# Designing a minibinder against a DUF218 domain

Our target is a DUF218 domain from Eubacteriales.

Target sequence: MNKEISDAFNCIIEFLAVRDIAQMSKDALKQAYGASAADVIIALGSDLPVVAETACELYKAGYGEKLMFCGGIGHSTINLKKKVAKILNVDIDRLPESEAEIYACLAKDKYQIESSSIFMDKTSTNTSENIKNAIQIFNDHTIKHQNVILIQDPILQKRSYVTALDLFNNSQKIINYAPIIPKLNPDGTLQNDTPYLWEGKRLYELALGEVYRLRDDENGYGPNGKGFLRHVDVPEEVNRSFEIIADKMPEYLARCQ

Starting binder: RRPMTPSEKAYFRYLLMQLDDDRRYGGSPAEREATRNKAIDEYNQFKVDDDDELIQQFLRLLR

Backbone model:
């Protein structure tokens, strides 16, 4: 890894890790979305504790009325469980099995958030199911969800937003708030000091894989490719960054086939 | 059976996206089977046009 490659990754990461509001405040929410708090803060299923921690921090600061935690059991759920066990200093066997329930343990034990403010989708195994199940829970409990804050793994934030646009009503406002904006040093290490993030080459492969999927060409998921996603404008500098990395570091293309 | 609403079609489309991701890049056999079954349930629940390109993609992903 060198400065040229880390600069290319940081360009890609900044495109993927969407924050609609750089610094959260009641004034910023009111100016951008017409309300001083969101109706619900949604933490989508992931193996990163920072997704739930950011949701909890926003809730404690008064930026959302309710917490919605999504996620059942997937192949990476054990990674989340291990990380949260370390954060809470508990035996891993004491933690529940679903991602949503593990998030709720963080909310209750680290942030002292009352159970009455926490809603859970314990069964979903993908982002579209996370959102479908969340909407059902909102309707079943008469939870207002006109303005929602959406929080996911920073590298998956853009695609999760695009997914949510098709599943939510067009009159709803979705506020992206990636829990961090990752930035790499020239040696490939993270400048961010948040613990328990991605390990090994995971971040690099995931970032390239997301650009590969979001590009609206024959290989991507857009209308000119597989047709699973609506068109996403990928800026030219992001495309150039992808090509630089693909040319010089082909070992990072594991998620680009 | 009635046709899918736009929202239901969007959900079905995103199940296919997940199947494509899982087939190419992993997920456990159990996870792939679960996503496959959800897509099959959606296909069977609604009136669909088997000549639709999205449905043809679904049928190919089942193989």
């Amino acid at each position: 890894m060198n400065k040229e490659i880390s600069d290319a990754f940081n360009c890609i990461i900044e495109f993927l890790a969407v924050r609609d509001i750089a610094q959260m405040s009641k004034d910023a929410l009111k100016q951008a979305y017409g309300a001083s708090a969101a109706d619900v803060i949604i933490a989508l299923g992931s193996d990163l504790p920072v997704v739930a921690e950011t949701a909890c921090e926003l809730y404690k600061a008064g930026y959302g009325e309710k917490l919605m935690f999504c996620g059942g059991i997937g192949h990476s759920t054990i990674n989340l469980k291990k990380k949260v066990a370390k954060i809470l200093n508990v035996d891993i066997d004491r933690l529940p099995e679903s991602e949503a329930e593990i998030y709720a343990c963080l909310a209750k034990d680290k942030y002292q958030i009352e159970s009455s403010s926490i809603f859970m989708d314990k069964t979903s195994t993908n982002t579209s199911e996370n959102i479908k199940n969340a909407i059902q829970i909102f309707n079943d409990h008469t939870i207002k969800h006109q303005n929602v804050i959406l929080i996911q793994d920073p590298i998956l934030q853009k695609r999760s937003y695009v997914t949510a646009l098709d599943l939510f009503n067009n009159s709803q406002k979705i506020i992206n708030y990636a829990p961090i904006i990752p930035k790499l040093n020239p040696d490939g290490t993270l400048q961010n000091d948040t613990p328990y993030l991605w390990e090994g080459k995971r971040l690099y492969e995931l970032a390239l894989g997301e650009v590969y999927r979001l590009r609206d060409d024959e290989n991507g998921y857009g209308p000119n490719g597989k047709g699973f996603l609506r068109h996403v404008d990928v800026p030219e500098e992001v495309n150039r960054s992808f090509e630089i990395i693909a040319d010089k570091m082909p070992e990072y293309l594991a998620r680009c086939q | 059976r009635r046709p899918m609403t736009p929202s239901e079609k969007a959900y079905f489309r995103y199940l296919l996206m997940q199947l494509d991701d899982d087939r190419r890049y992993g997920g456990s056999p159990a996870e792939r089977e679960a996503t496959r079954n959800k897509a099959i349930d959606e296909y069977n629940q609604f009136k669909v046009d088997d000549d639709d390109e999205l449905i043809q993609q679904f049928l190919r992903l089942l193989r």

Every structure and outcome here comes from prediction, not measurement.

## 1. M17P and D21Q

We begin in the binder's first helix. Met17 nestles against the target's Arg159, Tyr221, Phe228 and Leu229, while Asp21 forms salt bridges with target Arg159 and Arg213.

The prediction is a steep decline in affinity, with no reliable binding pose. Proline disrupts helices and glutamine lacks aspartate's charge, so either could be responsible.

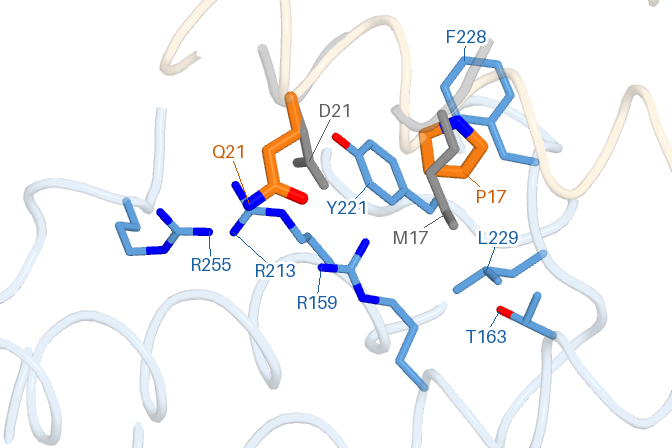
M17P and D21Q overlaid on the earlier pose near target Arg159, Arg213 and Phe228, with old side chains gray, new ones orange and target residues blue. The close-ups each come from a single predicted structure, whose polar contacts are dashed; a bond that most other predictions lack is treated as absent in the text.

## 2. M17F and Y25F

This candidate pairs another Met17 edit with one at Tyr25, which lies against the target's Arg213 and hydrogen-bonds to its backbone at Arg255 and Gln257.

The model expects binding to fall sharply and cannot place the binder with confidence. Position 17 gains a rigid ring and position 25 loses a hydroxyl; we cannot separate their effects here.

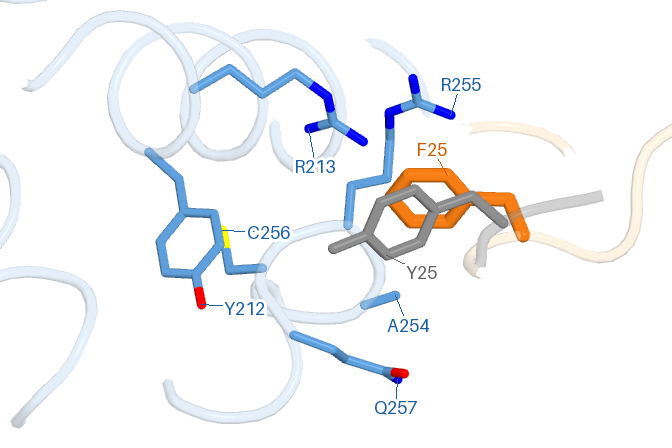
Y25F overlaid on the earlier pose, beside target Arg213, Arg255 and Gln257.

## 3. Y11A and R24Q

Binder Tyr11 rests on the target's Ser128, Glu129 and Lys132. Binder Arg24 hydrogen-bonds to the backbone of target Gln257 but sits near the similarly charged Lys226.

Grafting these edits onto the incumbent, still our starting design, leaves its predicted grip about the same, so we set them aside. Ala11 only grazes target Lys132, while Gln24 keeps the backbone bond and adds one to target Arg213. Gains and losses may cancel.

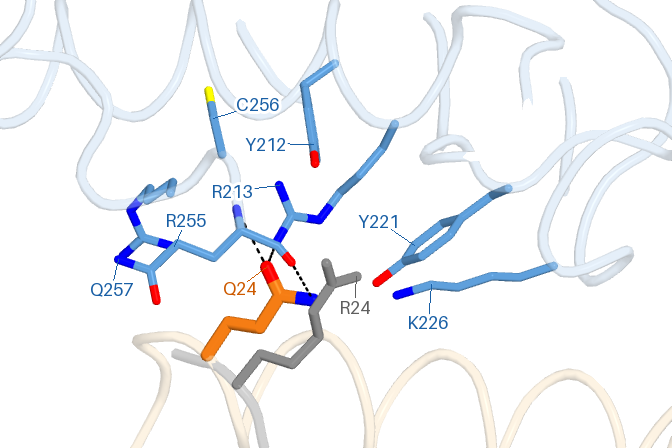
R24Q among target Arg213, Lys226 and Gln257.

## 4. E31G and K38E

Now to the binder's second helix, where Glu31 hydrogen-bonds to target His75 and Lys38 forms a salt bridge with target Glu129.

Predicted affinity drops far below the incumbent's, and no convincing pose emerges. Glycine removes a bonding side chain and can destabilize a helix, while the charge reversal would set acid against acid. Either could hurt.

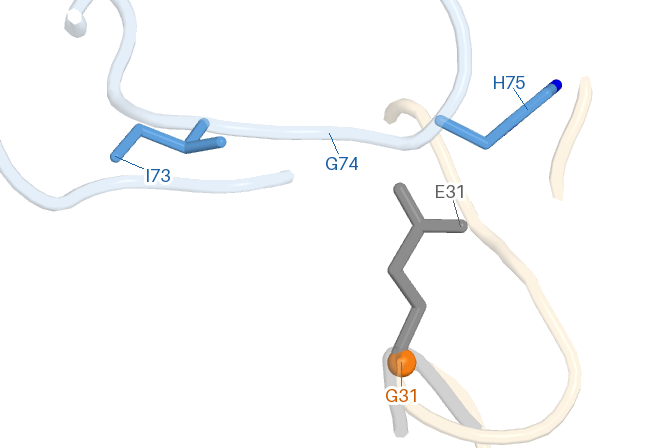
E31G overlaid on the earlier pose, next to target Gly74 and His75.

## 5. Y11S and R24Q

We return to binder Tyr11, beside target Lys132, and binder Arg24, near target Lys226.

For this pair, the model expects binding to rise, and the candidate becomes the incumbent. Gln24 behaves as before, but Ser11 hydrogen-bonds to target Lys132. Only a hydroxyl separates this candidate from the alanine version, so that bond plausibly helps. What R24Q contributes alone is unknown.

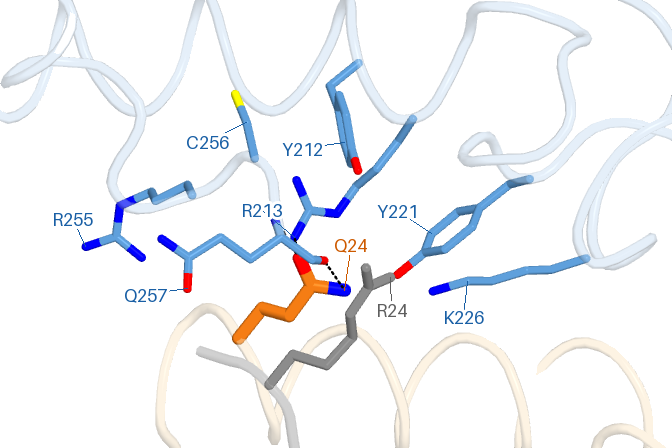
R24Q with target Arg213, Lys226 and Gln257.

## 6. Q24N

The incumbent's Gln24 hydrogen-bonds to target Arg213 and the backbone of target Gln257.

Shortening it leaves the predicted grip essentially unchanged, and we keep glutamine. Asn24 retains the Gln257 bond but loses the one to Arg213, which suggests that the latter is dispensable.

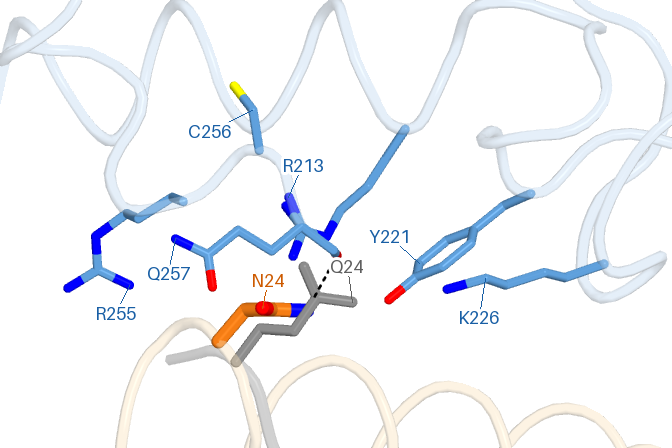
Q24N near target Arg213 and Gln257.

## 7. M17I and G27S

Binder Met17 sits against the target's Tyr221, Phe228 and Leu229. Binder Gly27, in a loop, just brushes target His75.

The forecast is a large decline in affinity, without a dependable pose. Isoleucine branches near the backbone and may fit poorly where methionine extends, though the loop might also need glycine's flexibility.

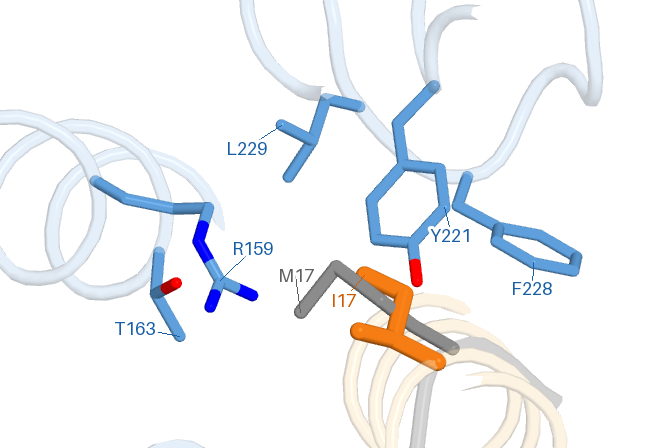
M17I facing target Tyr221, Phe228 and Leu229.

## 8. Y25H

In the incumbent, Tyr25 hydrogen-bonds to the target's Glu210 and Arg213 and leans on Arg213 and Arg255.

For Y25H, the model expects binding to fall. His25 keeps the arginine contacts but loses the bond to Glu210. Its smaller, more polar ring may cover this surface less well.

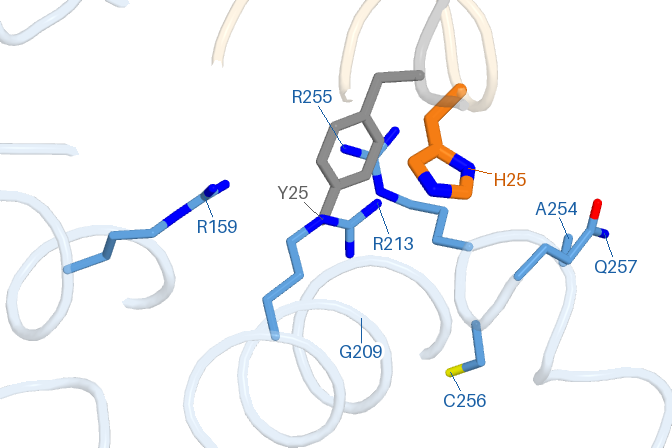
Y25H beside target Arg213 and Arg255.

## 9. Q18E and Y25W

Here we change binder Gln18, which hydrogen-bonds to target Asn126, along with Tyr25 and its contacts to target Glu210, Arg213 and Arg255.

Together the edits leave the predicted grip roughly where it was, and the incumbent stays. Glu18 bonds to the backbone of target Ser128. Trp25 rests on target Arg255 without tyrosine's hydrogen bonds, so a large ring may suffice, unless Glu18 is compensating.

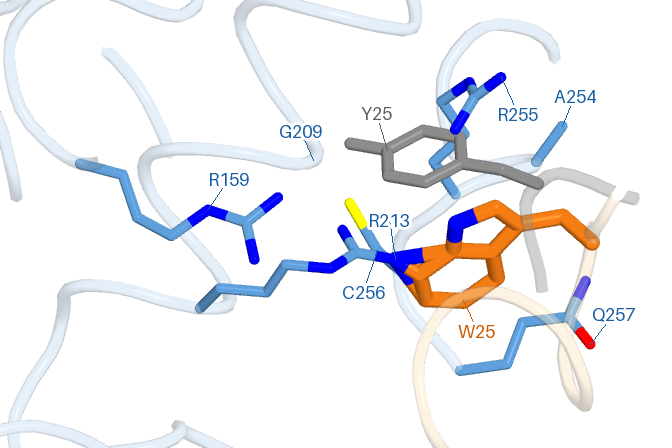
Y25W beside target Arg213 and Arg255.

## 10. R13H and Y25E

Binder Arg13 lies against the target's Gly227 and Phe228, and binder Tyr25 against the target's Arg213 and Arg255.

Computed affinity declines steeply. Glu25 forms salt bridges with both arginines, but His13 hardly reaches Phe228. Those bridges apparently cannot make up for losing the ring, the packing at position 13, or both.

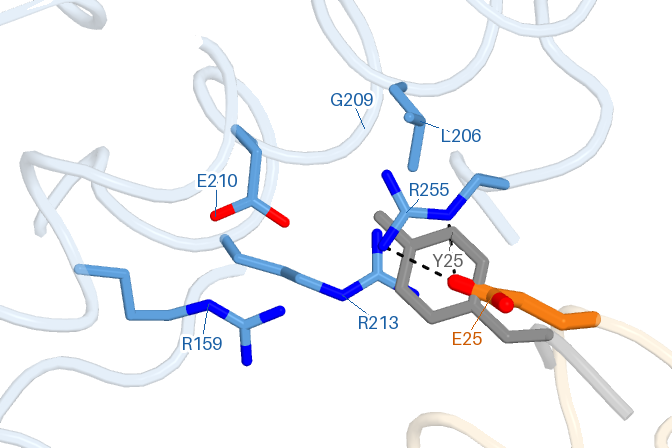
R13H's companion edit, Y25E, near target Glu210, Arg213 and Arg255.

## 11. M17F

This candidate changes only binder Met17, which touches the target's Arg159, Tyr221, Phe228 and Leu229.

The model expects binding to fall a long way and finds no trustworthy pose. This time we can blame one edit. Being hydrophobic is not enough: the site seems to need methionine's slender, flexible shape.

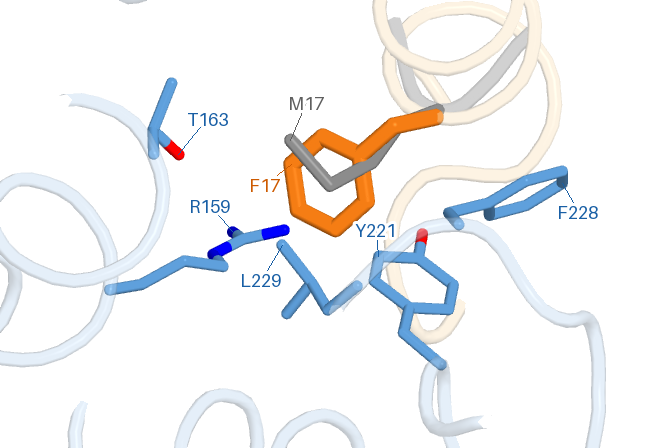
M17F overlaid on the earlier pose, among target Arg159, Tyr221, Phe228 and Leu229.

## 12. D21E

Binder Asp21 pairs with the target's Arg159 and Arg213 and hydrogen-bonds to target Tyr221.

Grafting D21E onto the incumbent improves its predicted grip, and we carry it forward. Glu21 keeps both salt bridges and adds one to target Arg255. The extra reach into this arginine cluster probably outweighs a lost side-chain bond to Tyr221 and the proximity of the target's acidic Glu210.

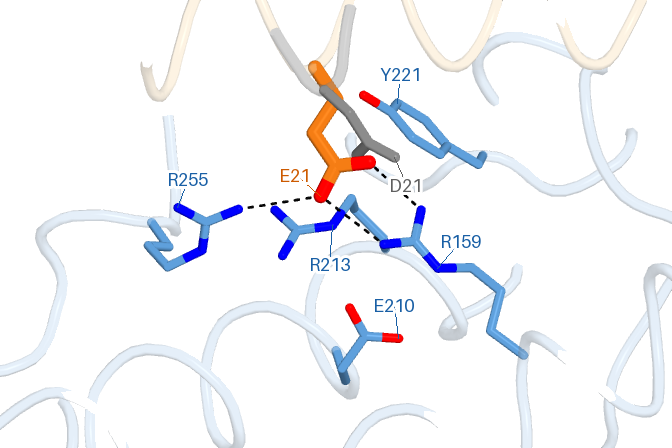
D21E among target Arg159, Glu210, Arg213 and Arg255.

## 13. L16V and M17V

Binder Leu16 and Met17 both touch target Phe228, and Met17 also reaches target Arg159, Tyr221 and Leu229.

The prediction is a large loss of affinity. Val16 still meets Phe228, but Val17 loses Arg159 and Leu229. An underfilled site is a likely cause, although two valines may also weaken the helix.

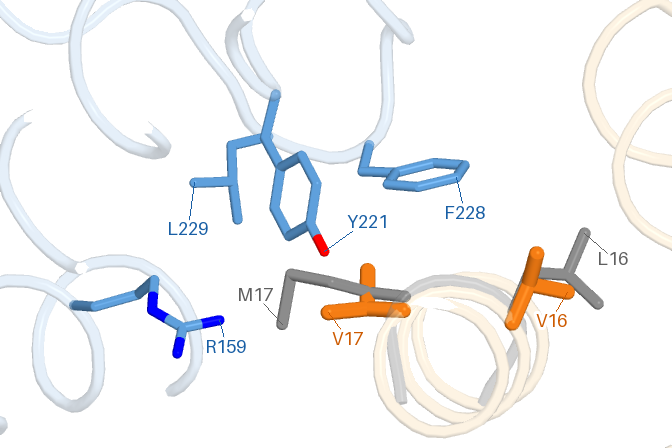
L16V and M17V near target Tyr221, Phe228 and Leu229.

## 14. Y14G

Binder Tyr14 spreads across the target's Ser128, Thr163, Asp166 and Leu229, and hydrogen-bonds to Asp166.

For Y14G, the model expects binding to rise, giving us a new incumbent. Gly14 makes almost no contact. Elsewhere, binder Ala10 gains target Leu167 and binder Gln18 bonds to target Thr125, while Ser11 loses its bond to target Lys132. Perhaps the helix seats better without the ring, but the contacts do not clearly explain the gain.

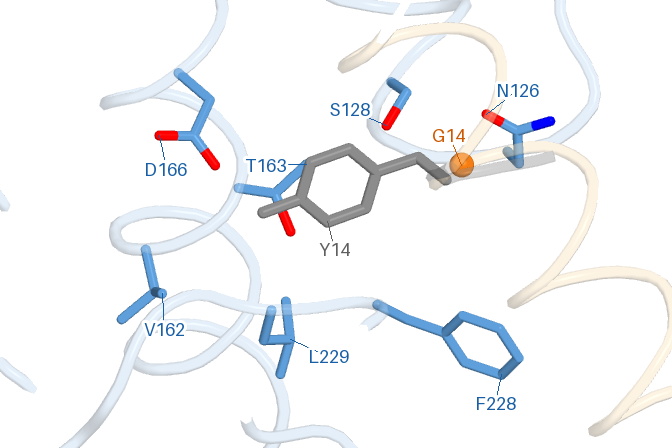
Y14G near target Ser128, Thr163, Asp166 and Leu229.

## 15. L16Y and Q57L

Binder Leu16 touches target Phe228, and Gln57, in the binder's third helix, lies against target Lys226.

These edits greatly loosen the predicted grip. Both new side chains contact Phe228, and binder Leu54 loses its hold there. Crowding is possible, but we cannot assign it to either edit.

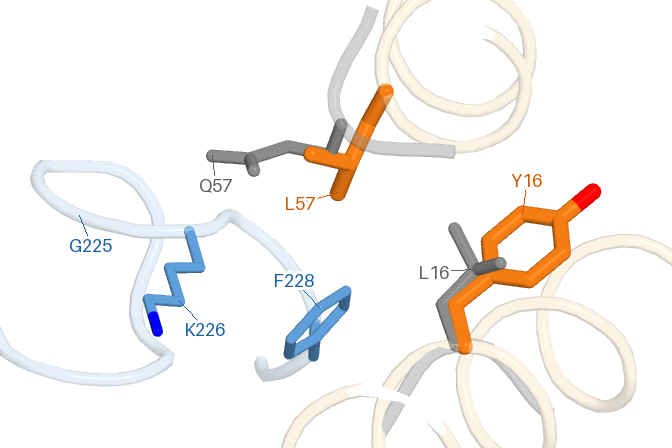
L16Y and Q57L around target Lys226 and Phe228.

## What this target wants

The best design is candidate 14, carrying Y11S, Y14G, D21E and R24Q. It has a confidently modelled interface and is predicted to bind far better than the start.

Final binder: RRPMTPSEKASFRGLLMQLDEDRQYGGSPAEREATRNKAIDEYNQFKVDDDDELIQQFLRLLR

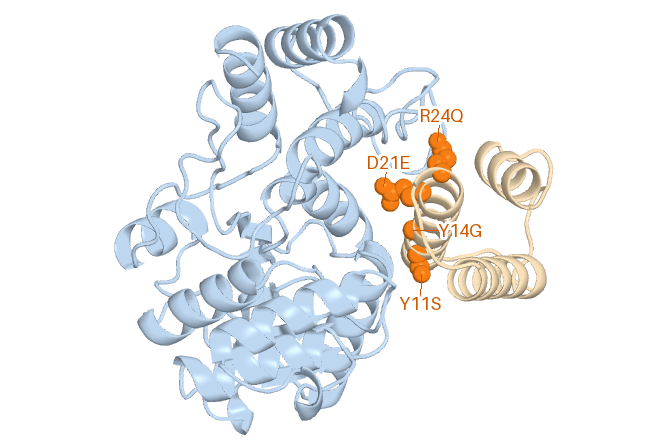
The final complex, with the target pale blue, the binder pale orange and side chains that differ from the start as orange spheres.

The predictions favor methionine at binder position 17, against the target's Tyr221, Phe228 and Leu229. Every candidate replacing it fares far worse, though only phenylalanine is tested alone. Binder Arg13, Leu16 and Leu54 complete the packing around Phe228.

Facing the target's arginines, the predictions favor glutamate at binder position 21 and a large aromatic ring at 25. Elsewhere on the first helix, they prefer glycine to tyrosine at 14, give serine an edge over alanine at 11, and accept either glutamine or asparagine at 24.

In the final model, binder Gln18 bonds to target Thr125 and Asn126, Asp20 to target Tyr221 and Lys226, Glu31 to target His75, and Lys38 to target Glu129. These polar contacts look worth keeping, though none is tested alone. On this computed evidence, avoid reshaping Met17, shrinking the ring at 25, crowding target Phe228, or removing the second helix's two charged anchors together.